Biochemist: The target is an LTD domain-containing protein from Vulcanisaeta: MSCSVYLDRRAFSRGEPIYITLINLGNTPVMIGSWQIIDANGRVIYSIEPPQITISPSSSFVVVWFQLDNDGKPIDKGRYRVVWQPMVDGSTLECFSEFFDVL

The starting minibinder is: DRLSEEEVRRRGRELVRRVLRERGLSEEEAEMYGSKFGKFLAKNSKKLPEVYFVVRGKTYLFKLQ

Predicted starting complex, target first:
């Protein structure tokens, strides 16, 4: 994997902003692509349209998620993870965060 | 550049509050999320040139300049 998805904690209170970091571990620029929040059963509960943003090797991209789904509703308590699909030269990478709990 | 940590906190709080209100959240919810975002910005203003946040599948930029 030429990327990493980082969270600074593994447990969050409901409604607490979650800071998600994508790190480009490769040696070429990548388009950051899209990412999703998936639950412990693998269901996608949140997804975003990929913005037109590129990051250089060893650079990171930080985004804040407010625990709101695509309809703007707070998510339920549970266990989740982030999956991110950066793009390089027409290929798509796939990087997962650790699981985290919403309490 | 004269922006203090407090001014970054205030501007970040207001931007997020406004976006969330536009997207249908209550004033109380928007204020809560805005306040938390502003505290994050104040804590990290020297480390991050830009900060992004997402609401309803869309990515928004807060400039720390």
């Amino acid at each position: 994997m030429s990327c990493s998805v980082y969270l600074d904690r593994r447990a969050f209170s409901r409604g607490e902003p979650i800071y998600i970091t994508l790190i480009n571990l490769g040696n070429t620029p990548v388009m950051i692509g899209s990412w999703q929040i998936i639950d412990a059963n693998g269901r996608v509960i949140y997804s975003i349209e990929p913005p037109q943003i590129t990051i250089s090797p060893s650079s990171s991209f930080v985004v804040v998620w407010f625990q709101l789904d695509n309809d703007g509703k707070p998510i339920d308590k549970g266990r989740y993870r982030v999956v991110w699909q950066p793009m390089v030269d027409g290929s798509t990478l796939e990087c997962f965060s650790e699981f985290f709990d919403v309490l | 550049d004269r922006l203090s940590e407090e001014e970054v906190r205030r501007r970040g709080r207001e931007l997020v509050r406004r976006v969330l209100r536009e997207r249908g959240l209550s004033e109380e919810e928007a204020e809560m999320y805005g306040s938390k975002f502003g505290k994050f910005l104040a804590k990290n203003s020297k480390k991050l040139p830009e900060v992004y946040f997402v609401v309803r599948g869309k990515t928004y930029l807060f400039k720390l300049q």

Structural biologist: Every structure and binding effect we discuss is predicted by computation, not measured in a laboratory.

Biochemist: The first step is R56K. The binder's loop arginine rests against target D71 and G72 and hydrogen-bonds to the N70 backbone. Is the variant predicted to outperform its parent?

Structural biologist: Yes, by a wide margin, and it becomes the new parent. Lysine keeps the D71 and G72 contacts but drops the hydrogen bond, and the binder's first strand loses some packing. The contacts don't explain the gain.

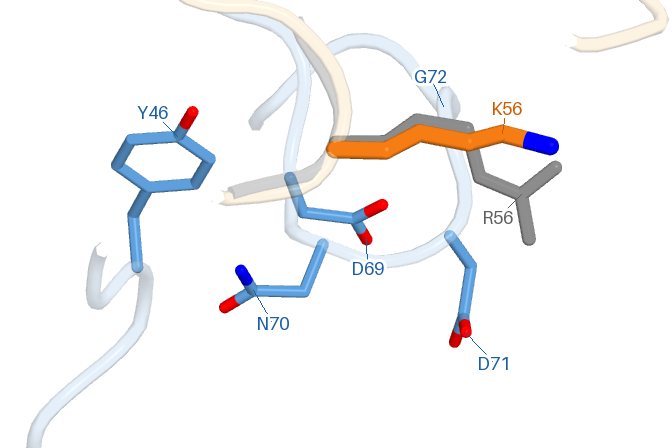
R56K beside target Y46, D69, N70, D71 and G72, with the old side chain gray, the new one orange and target residues blue. These views use one predicted model apiece and draw its polar contacts as dashes; the text goes by what most predictions agree on, which may be fewer bonds.

Biochemist: Binder F37, in the second helix, lies against target V64 and F66. How would you describe the impact of F37V?

Structural biologist: Strongly negative, the prediction says. Valine touches target P17 and F66 but not V64, and binder G57 loses its backbone bond to target E49. Valine is probably too short to replace the ring.

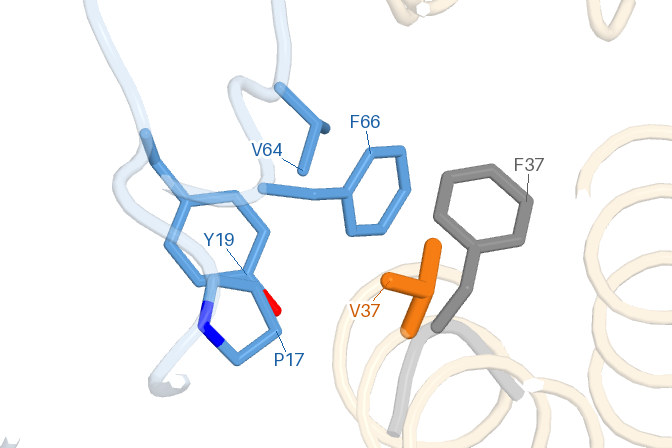
F37V with target P17, Y19, V64 and F66.

Biochemist: In the binder's first strand, V55 only grazes target Y46. In which direction does V55L push predicted binding?

Structural biologist: Sharply downward. Leucine reaches target F66, but binder V16, K36 and F37 lose contact with target F66, P17 and V64, respectively. The extra bulk may nudge the helices away.

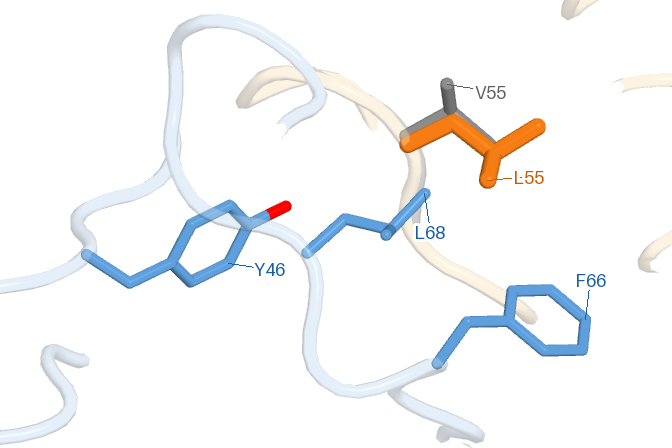
V55L near target Y46, F66 and L68.

Biochemist: F37N replaces the ring on target V64 and F66, and L48G removes a loop side chain touching target V62. Is this variant expected to keep, gain or lose binding?

Structural biologist: It is expected to lose a great deal, and the binder cannot be placed reliably. Both mutations remove hydrophobic surface, so either could be responsible.

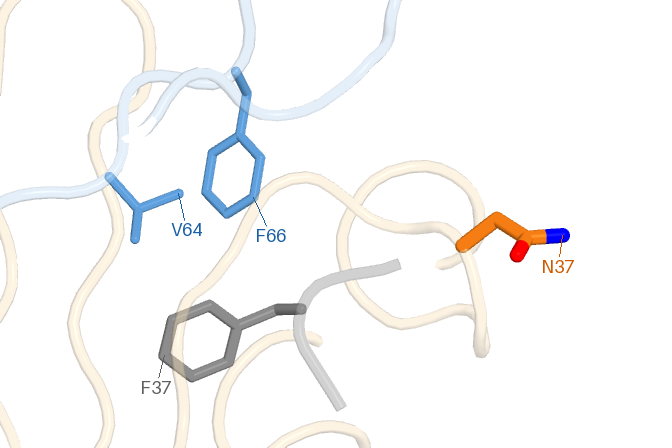
F37N overlaid on the parent's pose, with target V64 and F66.

Biochemist: Binder K36, in the second helix, leans on target P17. Is K36F worth pursuing?

Structural biologist: No, its predicted binding is far worse. Phenylalanine keeps P17 and adds target G15, so the contacts offer no clear reason for the drop.

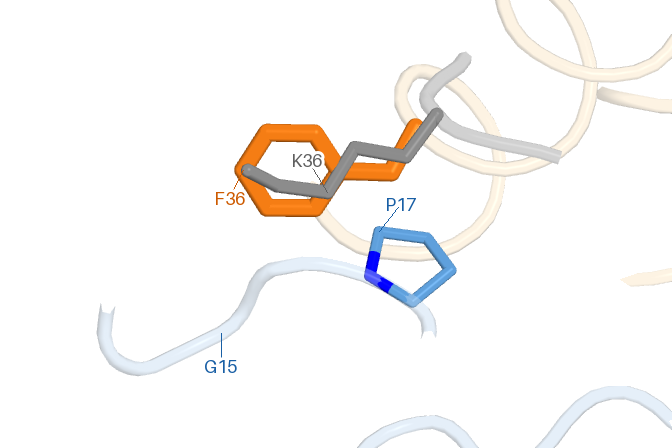
K36F beside target G15 and P17.

Biochemist: The binder's helical F40 covers target Y19 and V64, while its strand residue V54 nestles among target W35, Y46, I48 and W65, pairing backbones with V64. Is modelled binding gained or reduced with F40I plus V54M?

Structural biologist: Greatly reduced, with no dependable pose. Branched isoleucine may suit the helix poorly, or methionine may be too long for its site; this step cannot separate them.

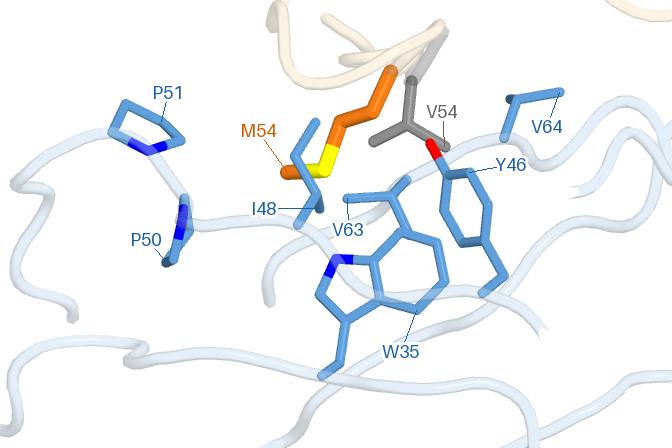
V54M among target W35, Y46, I48, P50, P51, V63 and V64.

Biochemist: F37K and F40Y change the rings that share target V64 and touch F66 and Y19, respectively. Does this variant outperform the parent?

Structural biologist: No, it is predicted to underperform badly, and its placement is uncertain. A charge on that hydrophobic patch seems costly, although the tyrosine hydroxyl could contribute.

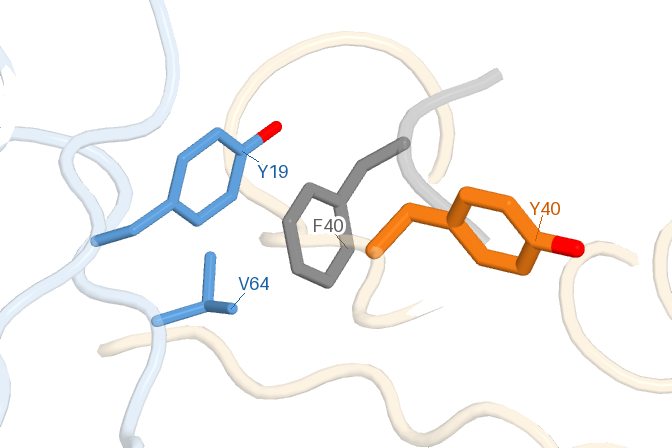
F40Y superimposed on the parent's pose, with target Y19 and V64.

Biochemist: And the impact of F40L alone, at that same spot over target Y19 and V64?

Structural biologist: Positive in the prediction, so the parent now carries R56K and F40L. Leucine keeps both contacts, and binder Y52 gains a backbone hydrogen bond to target V62, though binder K58 comes off target E49. A smaller hydrophobic residue may let the strands pair more fully.

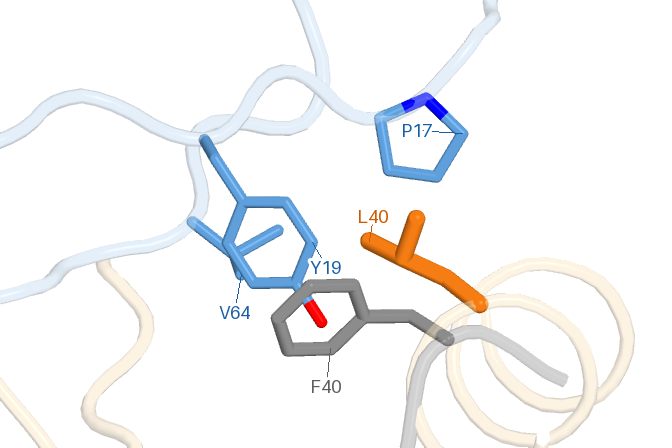
F40L with target P17, Y19 and V64.

Biochemist: K36V changes the contact with target P17, and V54L the one with target W35, Y46, I48 and W65. Which way do they push binding together?

Structural biologist: Steeply downward, as modelled, and the pose changes. Binder V36 now meets target Y19 and V62, while L54 meets target F61 and V63, its backbone bonding to V62 instead of V64. The strand pairing appears to slip, and either mutation could contribute.

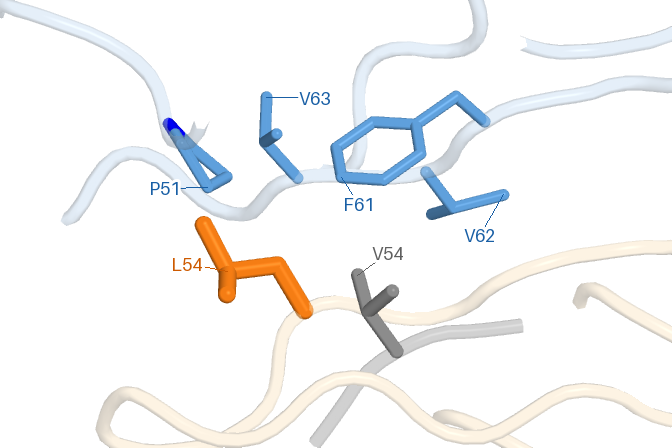
V54L with target P51, F61, V62 and V63, the parent overlaid on the new pose.

Biochemist: F37V comes up again, now alongside binder L40, replacing the ring on target V64 and F66. Should I expect binding to be kept, gained or lost?

Structural biologist: Expect a large loss. Valine again trades target V64 for P17, and binder L40 loses V64 too. That suggests the ring matters in both backgrounds.

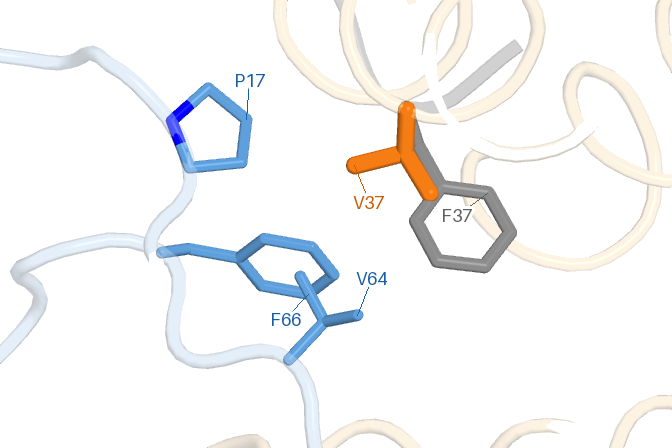
F37V near target P17, V64 and F66.

Biochemist: The binder's loop residue L25 just brushes target L68 and G72, and its helical N44 touches target Y19. Is L25Y with N44F worth pursuing?

Structural biologist: No, it is predicted to bind worse. The tyrosine settles against L68 and G72, hydrogen-bonding to the latter's backbone, and the phenylalanine stays on Y19. Binder K56 loses target D71, but the contacts don't single out a cause.

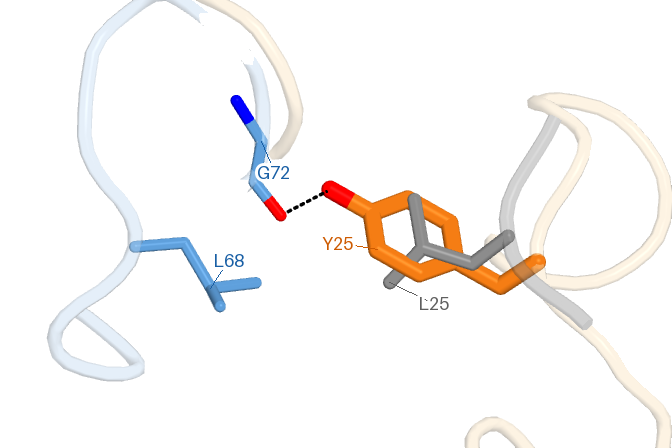
L25Y beside target L68 and G72.

Biochemist: Y33F alters a second-helix ring lying on target F66 and L68, and V54M the valine beside target W35, Y46, I48 and W65. Is binding gained or reduced?

Structural biologist: Computed binding is much reduced, and no trustworthy arrangement emerges. Both variants containing V54M fare poorly, which makes methionine a suspect, but neither isolates it.

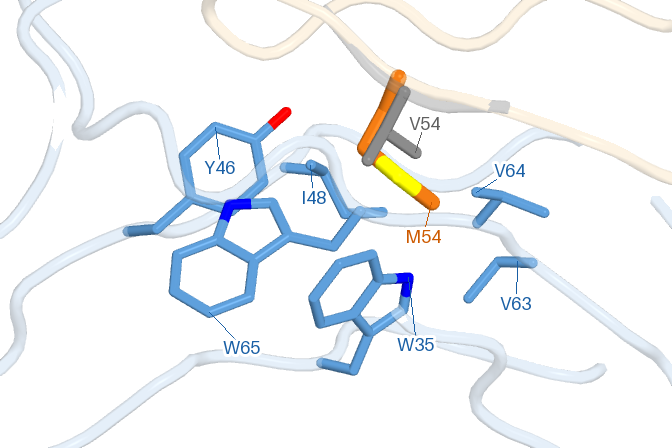
V54M amid target W35, Y46, I48, V63, V64 and W65.

Biochemist: Binder F53, in the first strand, contacts target V64 and F66. Does F53K beat the parent?

Structural biologist: No, it falls far short in the prediction, with no well-defined pose. Flexible, charged lysine is probably a poor partner for those nonpolar side chains.

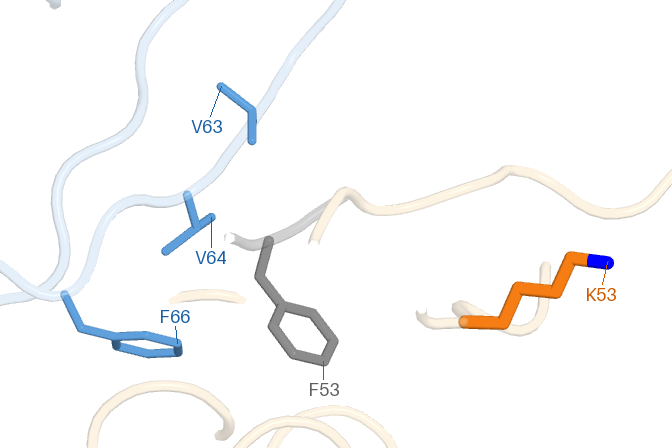
F53K placed on the parent's pose, with target V63, V64 and F66.

Biochemist: How would you describe the impact of F53Y, at the same contact with target V64 and F66?

Structural biologist: Very negative, by prediction, and again the placement is unreliable. Tyrosine adds only a hydroxyl, so together with lysine it suggests that this site tolerates polar groups poorly.

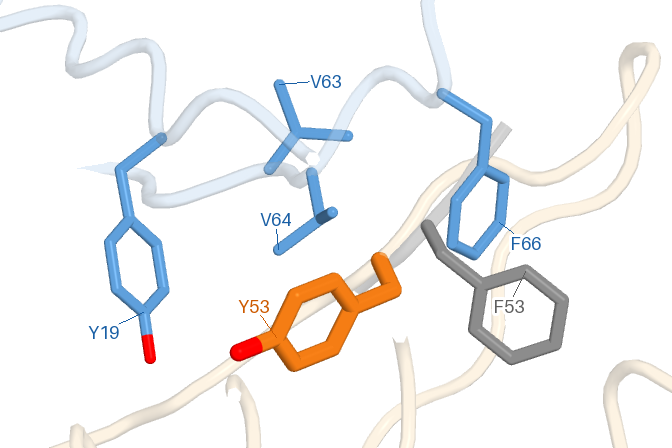
F53Y overlaid on the parent's pose, with target Y19, V63, V64 and F66.

Biochemist: Now V54L comes alone, where valine touches target W35, Y46, I48 and W65. Where does it push predicted binding?

Structural biologist: Far downward. Leucine retains those contacts and the backbone bond and adds target V63, but binder F53 loses target V64. A larger side chain here may strain the fit of the strand.

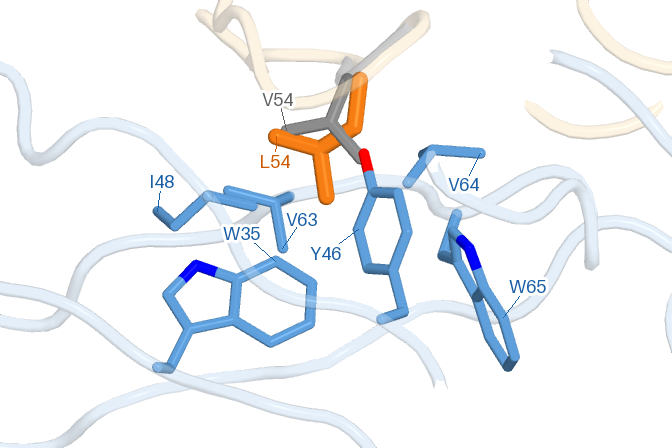
V54L among target W35, Y46, I48, V63, V64 and W65.

Biochemist: The backbone of binder G57, in the loop between the strands, hydrogen-bonds to target Y46 and E49. Is G57L expected to keep, gain or lose binding?

Structural biologist: A heavy loss is expected, with no convincing pose. Glycine allows backbone angles that leucine disfavors, and this turn probably needs them.

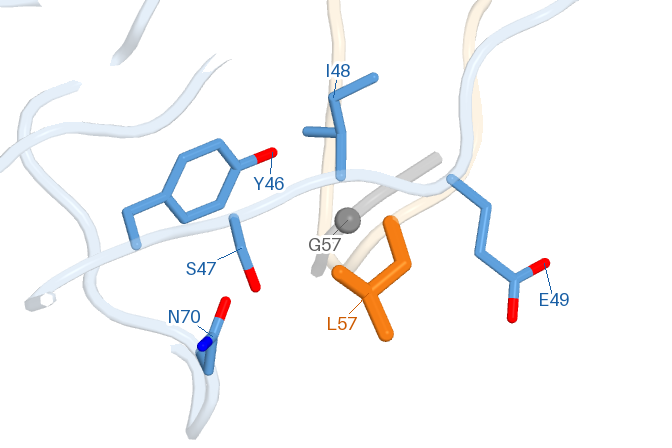
G57L near target Y46, S47, I48, E49 and N70.

Biochemist: Binder L15, in the first helix, has no consistent target contact, while Y33 lies on target F66 and L68. Is L15E with Y33E worth taking further?

Structural biologist: No, modelled binding is much weaker and the pose is unresolved. Glutamate at 33 would face hydrophobic residues, and at 15 it might disturb the binder's own fold; their shares are unknown.

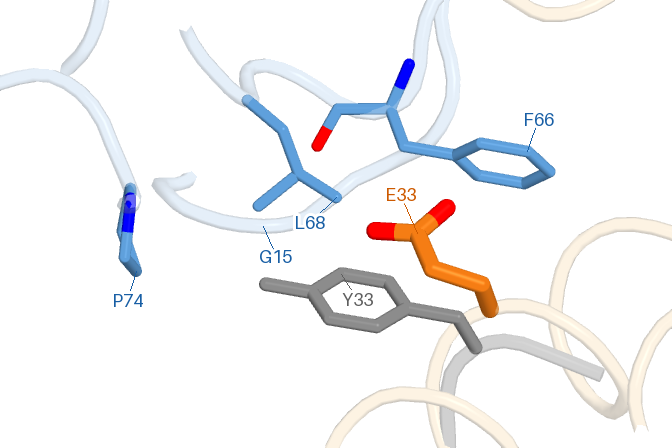
Y33E superimposed on the parent's pose, with target G15, F66, L68 and P74.

Biochemist: The binder's loop K56 sits against target D71 and G72. Is predicted binding gained or reduced with K56N?

Structural biologist: Substantially reduced. Asparagine hydrogen-bonds to the G72 backbone but gives up the packing. Losing a positive charge near D71 may hurt, though arginine's result shows that charge cannot be the whole explanation.

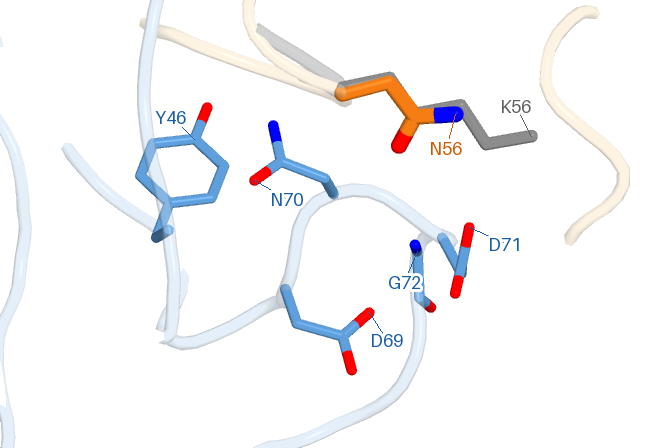
K56N beside target Y46, D69, N70, D71 and G72.

Biochemist: L25F changes the loop leucine skimming target L68 and G72, and V54S the strand valine against target W35, Y46, I48 and W65. Does the pair outperform the parent?

Structural biologist: Yes, it is predicted to, and both mutations are kept. Binder F25 rests on L68 and G72. Binder S54 still touches W35 and Y46, keeps its backbone bond to target V64 and gains a hydrogen bond to Y46, as do the backbones of binder V55 and K56. These gains may outweigh lost packing on target I48, W65, V64 and D71, but neither mutation can take sole credit.

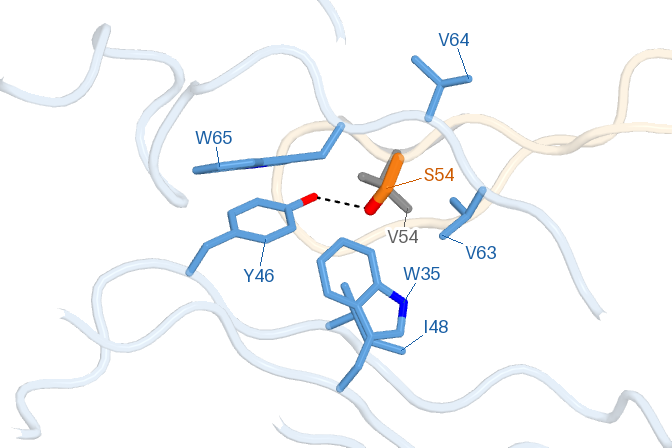
V54S with target W35, Y46, I48, V63, V64 and W65.

Biochemist: Which design ranks best overall?

Structural biologist: That one, carrying L25F, F40L, V54S and R56K, with predicted binding far better than the start: DRLSEEEVRRRGRELVRRVLRERGFSEEEAEMYGSKFGKLLAKNSKKLPEVYFSVKGKTYLFKLQ

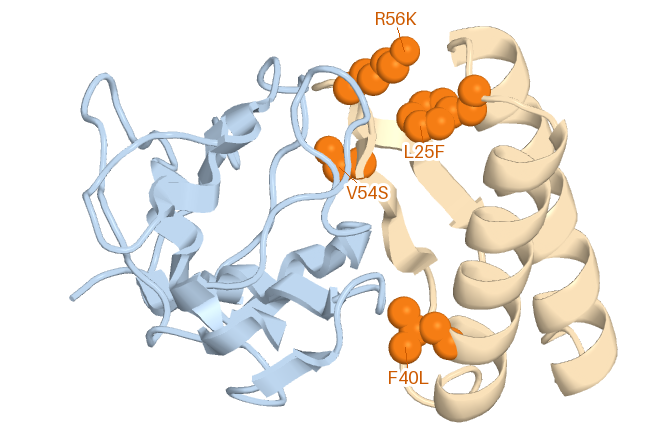
The final complex, with the target pale blue, the binder pale orange and side chains that differ from the start as orange spheres.

Biochemist: So what does this target want from a binder?

Structural biologist: The predictions favor a strand that pairs with target V62 and V64 through binder positions 52 and 54, followed by a loop whose backbone bonds to target Y46 and E49. That loop does best with lysine at 56 and glycine at 57. Small side chains suit the strand's end: valine at 55, and valine at 54 or, alongside F25, serine.

They also favor hydrophobic cover over target Y19, V64, F66 and L68, supplied by phenylalanines at binder 37 and 53, leucine at 40 and, on evidence from paired mutations only, rings at 25 and 33. Lysine remains preferred at 36, beside target P17.

They argue against shrinking 37, putting polar groups at 53, or adding bulk at 54, 55 or 57. An extra contact is not enough, since several variants gain one and are still predicted to bind worse.